Nanobody variants against a Bacillus DUF6908 protein

The target is a DUF6908 domain-containing protein from Bacillus.

Target sequence: MEFKQFRKILEQIIVKYSGMTLVEFMKTEEKTVKIEKEGFLTFTIEKCVDTLYIGYYREENGDLISDPIFVFQLKNNFWFPVRLEQYIQDTEIGNFDATSKYYYYPKRFKSVKNFASQCSREWKEYYLAR

Starting nanobody sequence, numbered sequentially along the chain: EVQLVESGGGVVQPGGSLRLSCAASGFTFSNAWLYWYRQAAGIERELIASIRFTGSTAYVDSVKGRFTISRDNSENTMYLQMNSLRAEDTGLYYCAAREFTGTAGVGDDYKYWGQGTLVTVSS

The two are predicted to dock like this:
């Protein structure tokens, strides 16, 4: 139920660039990590309470746009995928019901998981390699 | 010049409701991440809710289901609807905004603060 490859790579990126251990990062209520690399949009990892936002923003005609941003809810040491934000559209992947049980949309979950895996392999090369 | 002005605070009984407003000017509100913080006497200011320019929201557990953050980009105003208020919700409530300063040079986000509006929940 988790994007395990994506999480593994992102945890390494967080440790390399945040100035924090992973334990410290997960305890922080608010933290933004920005990674600037020549020729790339700024890569942003933002934690806000129990929500994690990962990806790129860009500007179109003065408007700020997520493209892409992966959104996870952090609960019980688990990264629950909830949304993918893209220029064309946002995709809801899952959420929590009134009893705090996670539910997801299987077709969207599979599609976004595949996309997330591809992105994380590229980000490993961009941000973890020399 | 950036301004964030909170309003709507007051005294209310437990179980009651209040709606806070944060009127903003001097920056591109529609691109901003917006936040509500609260501060009880003698305690550090705590983040309680946030809303991004995409409409995505986050809340601390103590307010989930009771508080709703929202934004009206046409009026440059953020709101906090507070229902089922409890004594522990008493405090000074601040709005804050973080403006994205550009696409390629997004290393310099500015965070702006209001001066706060007081909420007192007393029986």
């Amino acid at each position: 139920m988790e994007f395990k490859q994506f999480r593994k790579i992102l945890e390494q990126i967080i440790v390399k660039y945040s100035g924090m251990t992973l334990v410290e990062f997960m305890k922080t209520e608010e933290k933004t990590v920005k990674i600037e690399k020549e020729g790339f949009l700024t890569f942003t990892i933002e934690k806000c309470v129990d929500t994690l936002y990962i990806g790129y923003y860009r500007e179109e005609n003065g408007d700020l746009i997520s493209d892409p941003i992966f959104v996870f809810q952090l609960k019980n040491n688990f990264w629950f995928p909830v949304r993918l934000e893209q220029y064309i559209q946002d995709t809801e992947i899952g959420n929590f019901d009134a009893t705090s049980k996670y539910y997801y949309y299987p077709k969207r979950f599979k599609s976004v998981k595949n996309f997330a895996s591809q992105c994380s392999r590229e980000w490993k090369e961009y941000y973890l390699a020399r | 010049e950036v301004q964030l002005v909170e309003s709507g605070g007051g005294v209310v009984q437990p179980g009651g409701s209040l709606r806070l407003s944060c009127a903003a000017s001097g920056f591109t509100f529609s691109n901003a991440w917006l936040y509500w913080y609260r501060q009880a006497a003698g305690i550090e200011r705590e983040l309680i809710a946030s809303i991004r320019f995409t409409g995505s929201t986050a809340y601390v557990d103590s307010v989930k289901g009771r508080f709703t953050i929202s934004r009206d980009n046409s009026e440059n105003t953020m709101y906090l609807q507070m229902n089922s208020l409890r004594a522990e919700d008493t405090g000074l409530y601040y709005c804050a905004a973080r403006e994205f300063t550009g696409t390629a040079g997004v290393g310099d986000d500015y965070k702006y603060w209001g001066q706060g509006t007081l909420v007192t929940v007393s029986s």

All structures and binding outcomes here are computational predictions, and none comes from an assay.

Problem: With the starting nanobody as the parent, would binding be better or worse after Asn31Ser?

Solution: Worse, by prediction. In CDR1, Asn31 hydrogen-bonds to the backbone of target Gly62 and Leu64 and rests against the latter. Serine may be too short to do this, though the variant cannot be placed reliably.

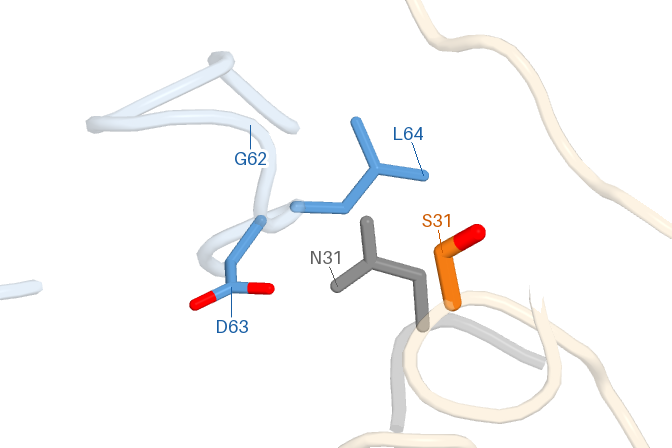
Asn31Ser near target Gly62, Asp63 and Leu64, with the old side chain gray, the new one orange and target residues blue. The close-ups each come from a single predicted structure, whose polar contacts are dashed; the discussion ignores those that don't recur across predictions.

Problem: Is Thr103Ser, in CDR3, expected to increase affinity?

Solution: No, little change is expected. Thr103 only grazes target Thr42. Ser103 makes a backbone hydrogen bond to it, with no evident benefit, so the parent stays.

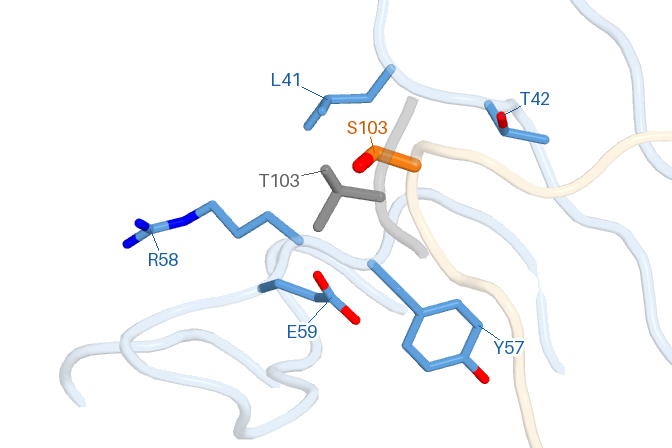
Thr103Ser near target Thr42, Tyr57 and Glu59.

Problem: Would dropping Ala58His from the panel mean missing a better binder?

Solution: No, predicted binding declines. Ala58 in CDR2 lies just within reach of target Cys48 and Thr51. The variant has no dependable pose, but a histidine ring may crowd this spot.

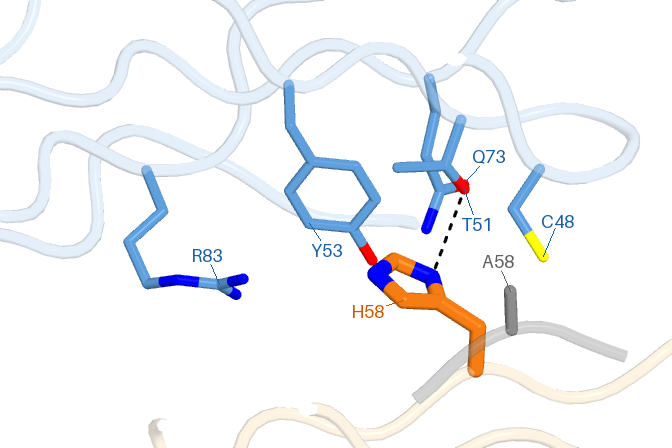
Ala58His near target Cys48, Thr51 and Tyr53.

Problem: Is Arg52Val bad news for binding?

Solution: Yes, weaker binding is predicted. Arg52 in CDR2 lies against target Tyr53 and Tyr57, hydrogen-bonds to the latter and forms a salt bridge with target Glu85. The variant's placement is uncertain, plausibly because valine lacks the reach, charge and hydrogen-bond donors for that role.

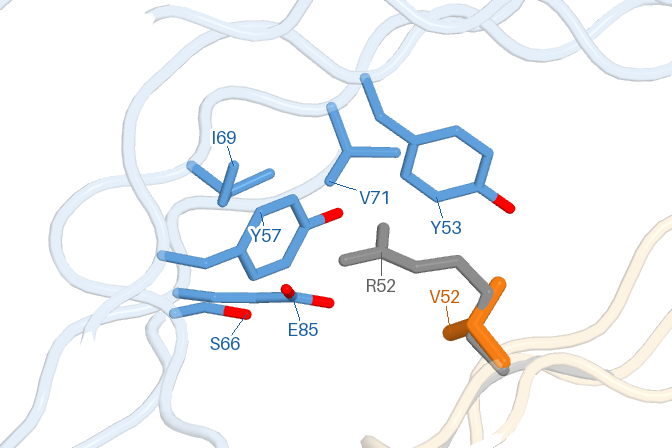
Arg52Val, laid onto the parent's pose, near target Tyr53, Tyr57 and Glu85.

Problem: Would the nanobody bind better or worse after Glu99Arg and Val106Thr?

Solution: Neither; predicted binding is similar, and the parent stays. In CDR3, position 99 has no steady target contact with either charge, while position 106 loses only glancing contacts with target Lys34, Glu36 and Thr42. Both seem peripheral in this parent.

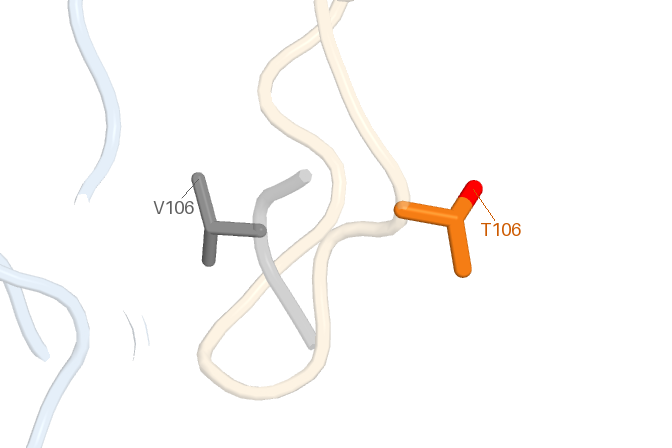
Val106Thr, with the parent laid onto the new pose and no target residue close enough to draw.

Problem: Are Arg98Tyr and Thr103Ser together expected to raise affinity?

Solution: No, a decrease is expected. Arg98 in CDR3 hydrogen-bonds to target Thr32 and forms a salt bridge with target Glu46, which neutral tyrosine cannot replace. The variant has no reliable pose, but Thr103Ser alone changes little, so Arg98Tyr is the likely cause.

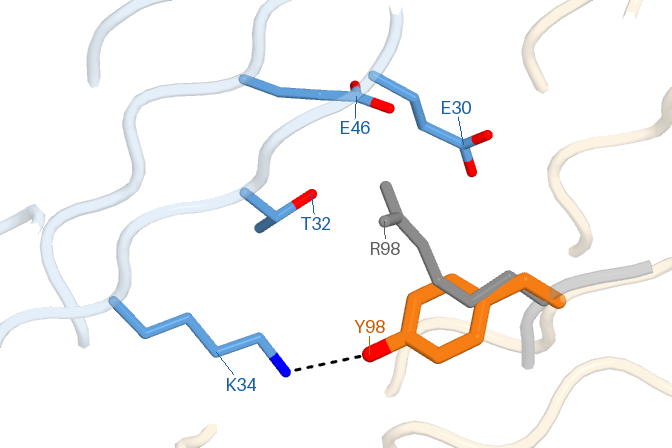
Arg98Tyr near target Thr32, Lys34 and Glu46.

Problem: Would skipping Trp33Phe with Gly102Tyr mean missing a better binder?

Solution: Yes, predicted binding is far better, and this variant becomes the parent. In CDR1, Phe33 keeps tryptophan's contact with target Tyr57 and adds target Leu64. In CDR3, where Gly102 has no steady contact, Tyr102 makes a backbone hydrogen bond to target Thr42 and bonds to the backbone of target Glu59. Nearby, binder Thr101 and Ala104 gain contacts with target Lys34. The smaller ring at 33 may fit the hydrophobic patch better, and replacing glycine may steady the loop, but neither mutation is tested alone.

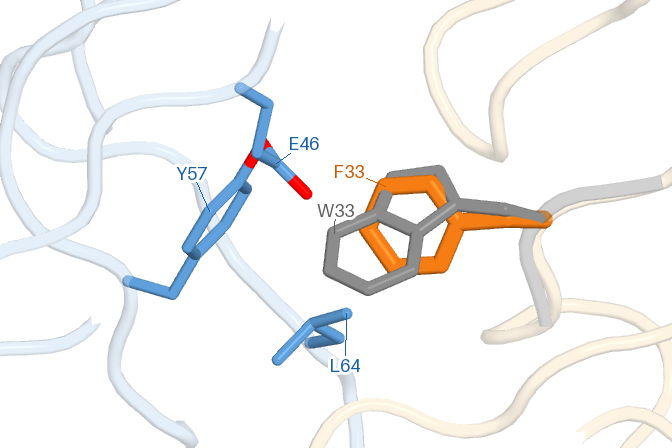
Trp33Phe near target Glu46, Tyr57 and Leu64.

Problem: Is Gly107Asp bad news for binding?

Solution: No, it is predicted to be good news, and it is carried forward. Gly107 in CDR3 merely brushes target Lys31 and Thr32. Asp107 packs against that lysine, forms a salt bridge with it, and hydrogen-bonds to the threonine's backbone through both main chain and side chain. This probably fastens the loop to the target strand.

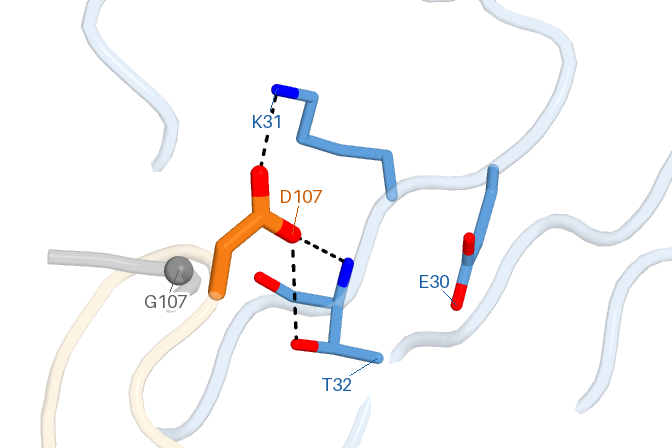
Gly107Asp near target Glu30, Lys31 and Thr32.

Problem: Would binding be better or worse after Phe53Arg and Arg98Asn?

Solution: Far worse, by prediction. Phe53 in CDR2 covers target Tyr57, Leu64 and Ile65, while Arg98 pairs with target Glu46. No trustworthy pose emerges. Putting a charge on the hydrophobic patch and removing the salt bridge could both contribute.

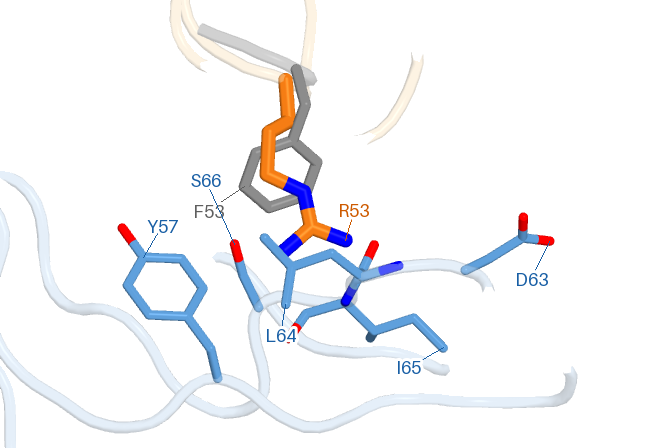
Phe53Arg, laid onto the parent's pose, near target Tyr57, Leu64 and Ile65.

Problem: Are Phe100Met and Gly105Gln, both in CDR3, expected to increase affinity?

Solution: No, a large decrease is expected. Phe100 contacts target Lys34, Thr44, Tyr57 and Leu64, and methionine loses the threonine. Gly105 pairs backbone to backbone with target Lys34, whereas glutamine only skims that area. Either the flat ring or glycine's backbone freedom may be what is missed, or both.

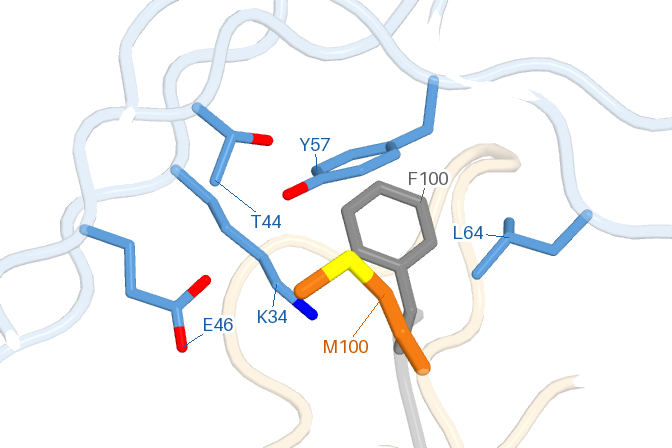
Phe100Met near target Lys34, Thr44, Tyr57 and Leu64.

Problem: Would leaving out Asp108Asn mean missing a better binder?

Solution: Yes, it is predicted to bind better and becomes the parent. Despite its opposite charge, Asp108 in CDR3 hardly meets target Lys34, while Asn108 hydrogen-bonds to it. Binder Ala104 also gains a backbone hydrogen bond to target Glu36. A neutral amide may sit more easily between the binder's Asp107 and Asp109.

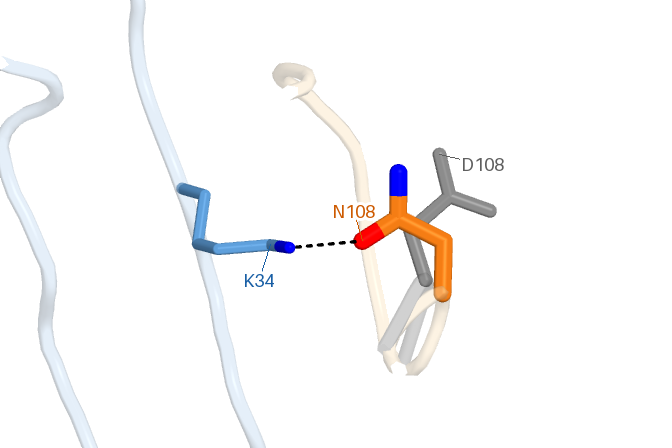
Asp108Asn near target Lys34.

Problem: Are Phe100Met and Asn108Asp bad news for binding?

Solution: Yes, predicted binding is far worse. Of phenylalanine's partners, Met100 keeps only target Leu64, and Asp108 loses the hydrogen bond to target Lys34. The reversal at 108 undoes a predicted gain, and methionine probably adds to the cost.

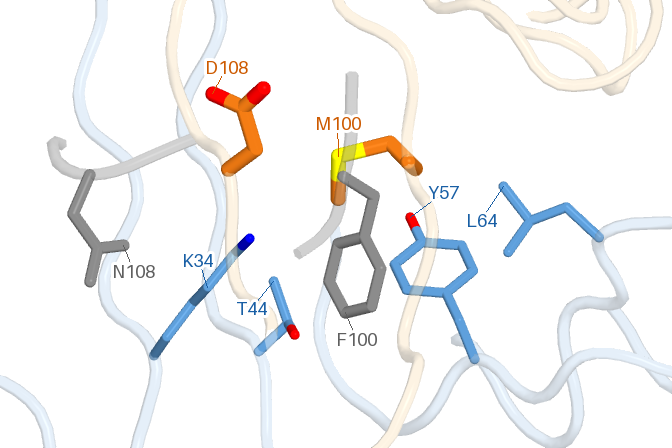
Phe100Met and Asn108Asp near target Lys34, Thr44, Tyr57 and Leu64.

Problem: Would the nanobody bind better or worse after Tyr102Leu and Ala104Ser?

Solution: Far worse, as modelled. Leu102 still touches target Thr42 and adds target Leu64, but loses the backbone hydrogen bond to the threonine. Ser104 hydrogen-bonds to target Glu36, yet gives up alanine's backbone bond there and its packing against target Ile35 and Glu36. The losses apparently outweigh the gains, though each mutation's share is unknown.

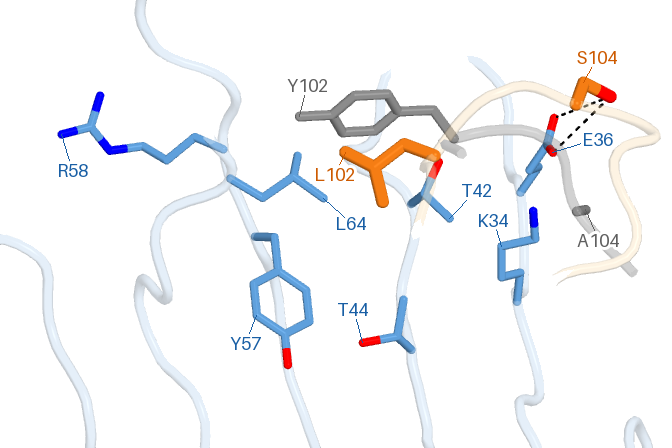
Tyr102Leu and Ala104Ser near target Glu36, Thr42 and Leu64.

Problem: Are Arg98Ser and Thr101Gln expected to strengthen binding?

Solution: No, it is expected to weaken. Ser98 loses the salt bridge to target Glu46. Gln101 keeps the backbone hydrogen bond to target Lys34 but lacks the one made by threonine's hydroxyl. Either loss could loosen CDR3.

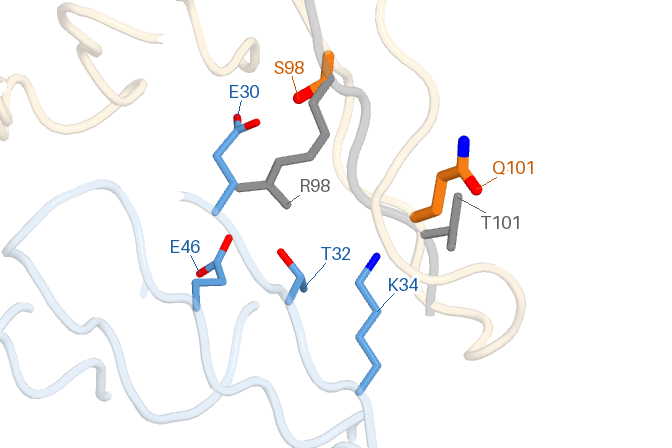
Thr101Gln and Arg98Ser near target Thr32, Lys34 and Glu46.

Problem: Would dropping Asn108Tyr mean missing a better binder?

Solution: No, computed binding declines. Tyr108 finds no steady partner, and both it and binder Thr101 lose side-chain hydrogen bonds to target Lys34. The bulky ring may disturb the loop, and new salt bridges elsewhere do not appear to compensate.

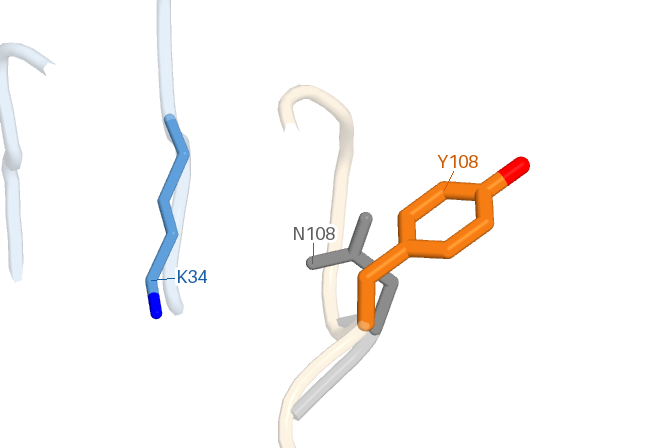
Asn108Tyr near target Lys34.

Problem: Is Tyr59Thr bad news for binding?

Solution: No, the prediction is neither good nor bad, so the parent stays. Either residue at this CDR2 position only grazes target Val49, which probably explains the tolerance.

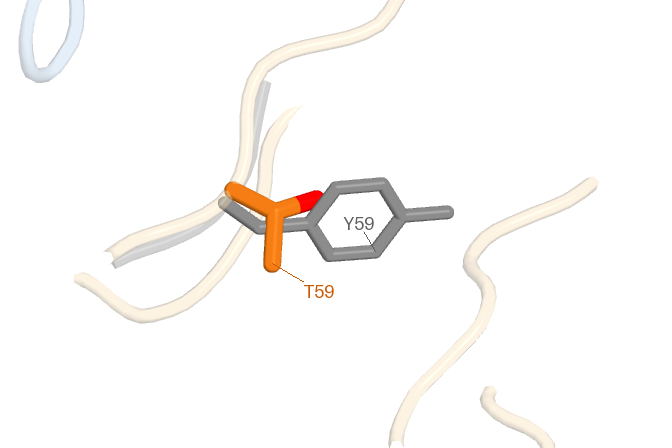
Tyr59Thr, with no target residue close enough to draw.

Problem: Would the current parent bind better or worse after Thr103Ser?

Solution: Neither; similar binding is predicted, and the mutation is not kept. Both residues make a backbone hydrogen bond to target Lys34, so threonine's extra methyl group seems to matter little.

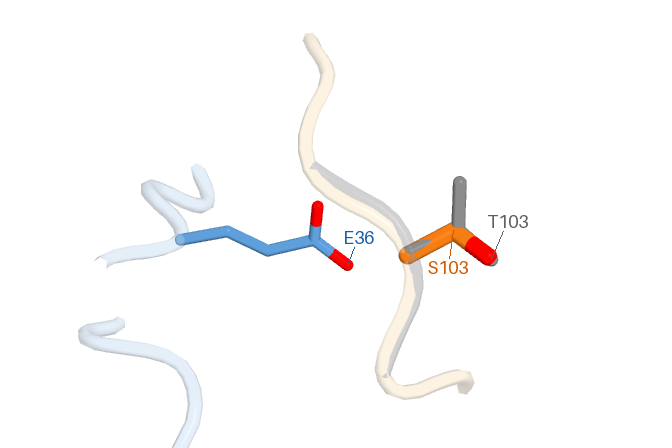
Thr103Ser near target Glu36.

The best design carries Trp33Phe, Gly102Tyr, Gly107Asp and Asp108Asn, and is predicted to bind far better than the start, with a confidently modelled interface.

Final sequence: EVQLVESGGGVVQPGGSLRLSCAASGFTFSNAFLYWYRQAAGIERELIASIRFTGSTAYVDSVKGRFTISRDNSENTMYLQMNSLRAEDTGLYYCAAREFTYTAGVDNDYKYWGQGTLVTVSS

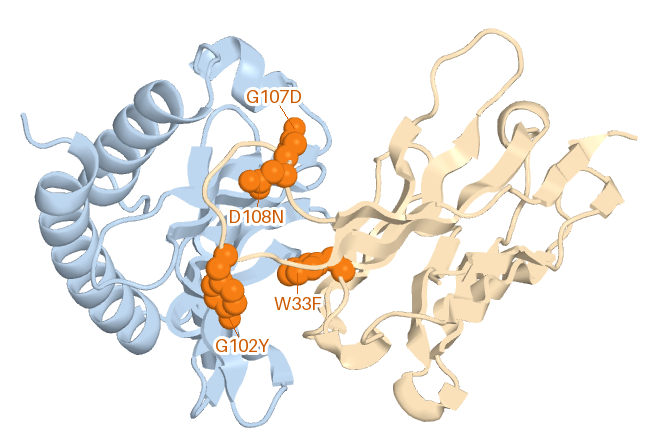
The final complex, with the target pale blue, the binder pale orange and side chains that differ from the start as orange spheres.

The predictions favor aromatic rings at binder positions 33, 53 and 100, covering target Tyr57 and Leu64. They also favor a CDR3 that follows the target from Lys31 to Glu36, with an acidic Asp107 for target Lys31, and a neutral Asn108 and hydroxyl-bearing Thr101 for target Lys34. In that loop, small Ala104 and Gly105 lie close to the target, and Tyr102 meets target Thr42. Long, positive Arg52 and Arg98 in the binder pair with target Glu46, while the amide of binder Asn31 holds the backbone of target Gly62 and Leu64.

The evidence is clearest at binder positions 31, 52, 58, 107 and 108, where single mutations shift predicted binding; the other preferences rest on paired changes. Positions 59 and 103 tolerate the substitutions tried. The predictions advise against shortening Asn31, removing either arginine, placing bulky rings at 58 or 108, or trading the interface aromatics for charged or aliphatic side chains.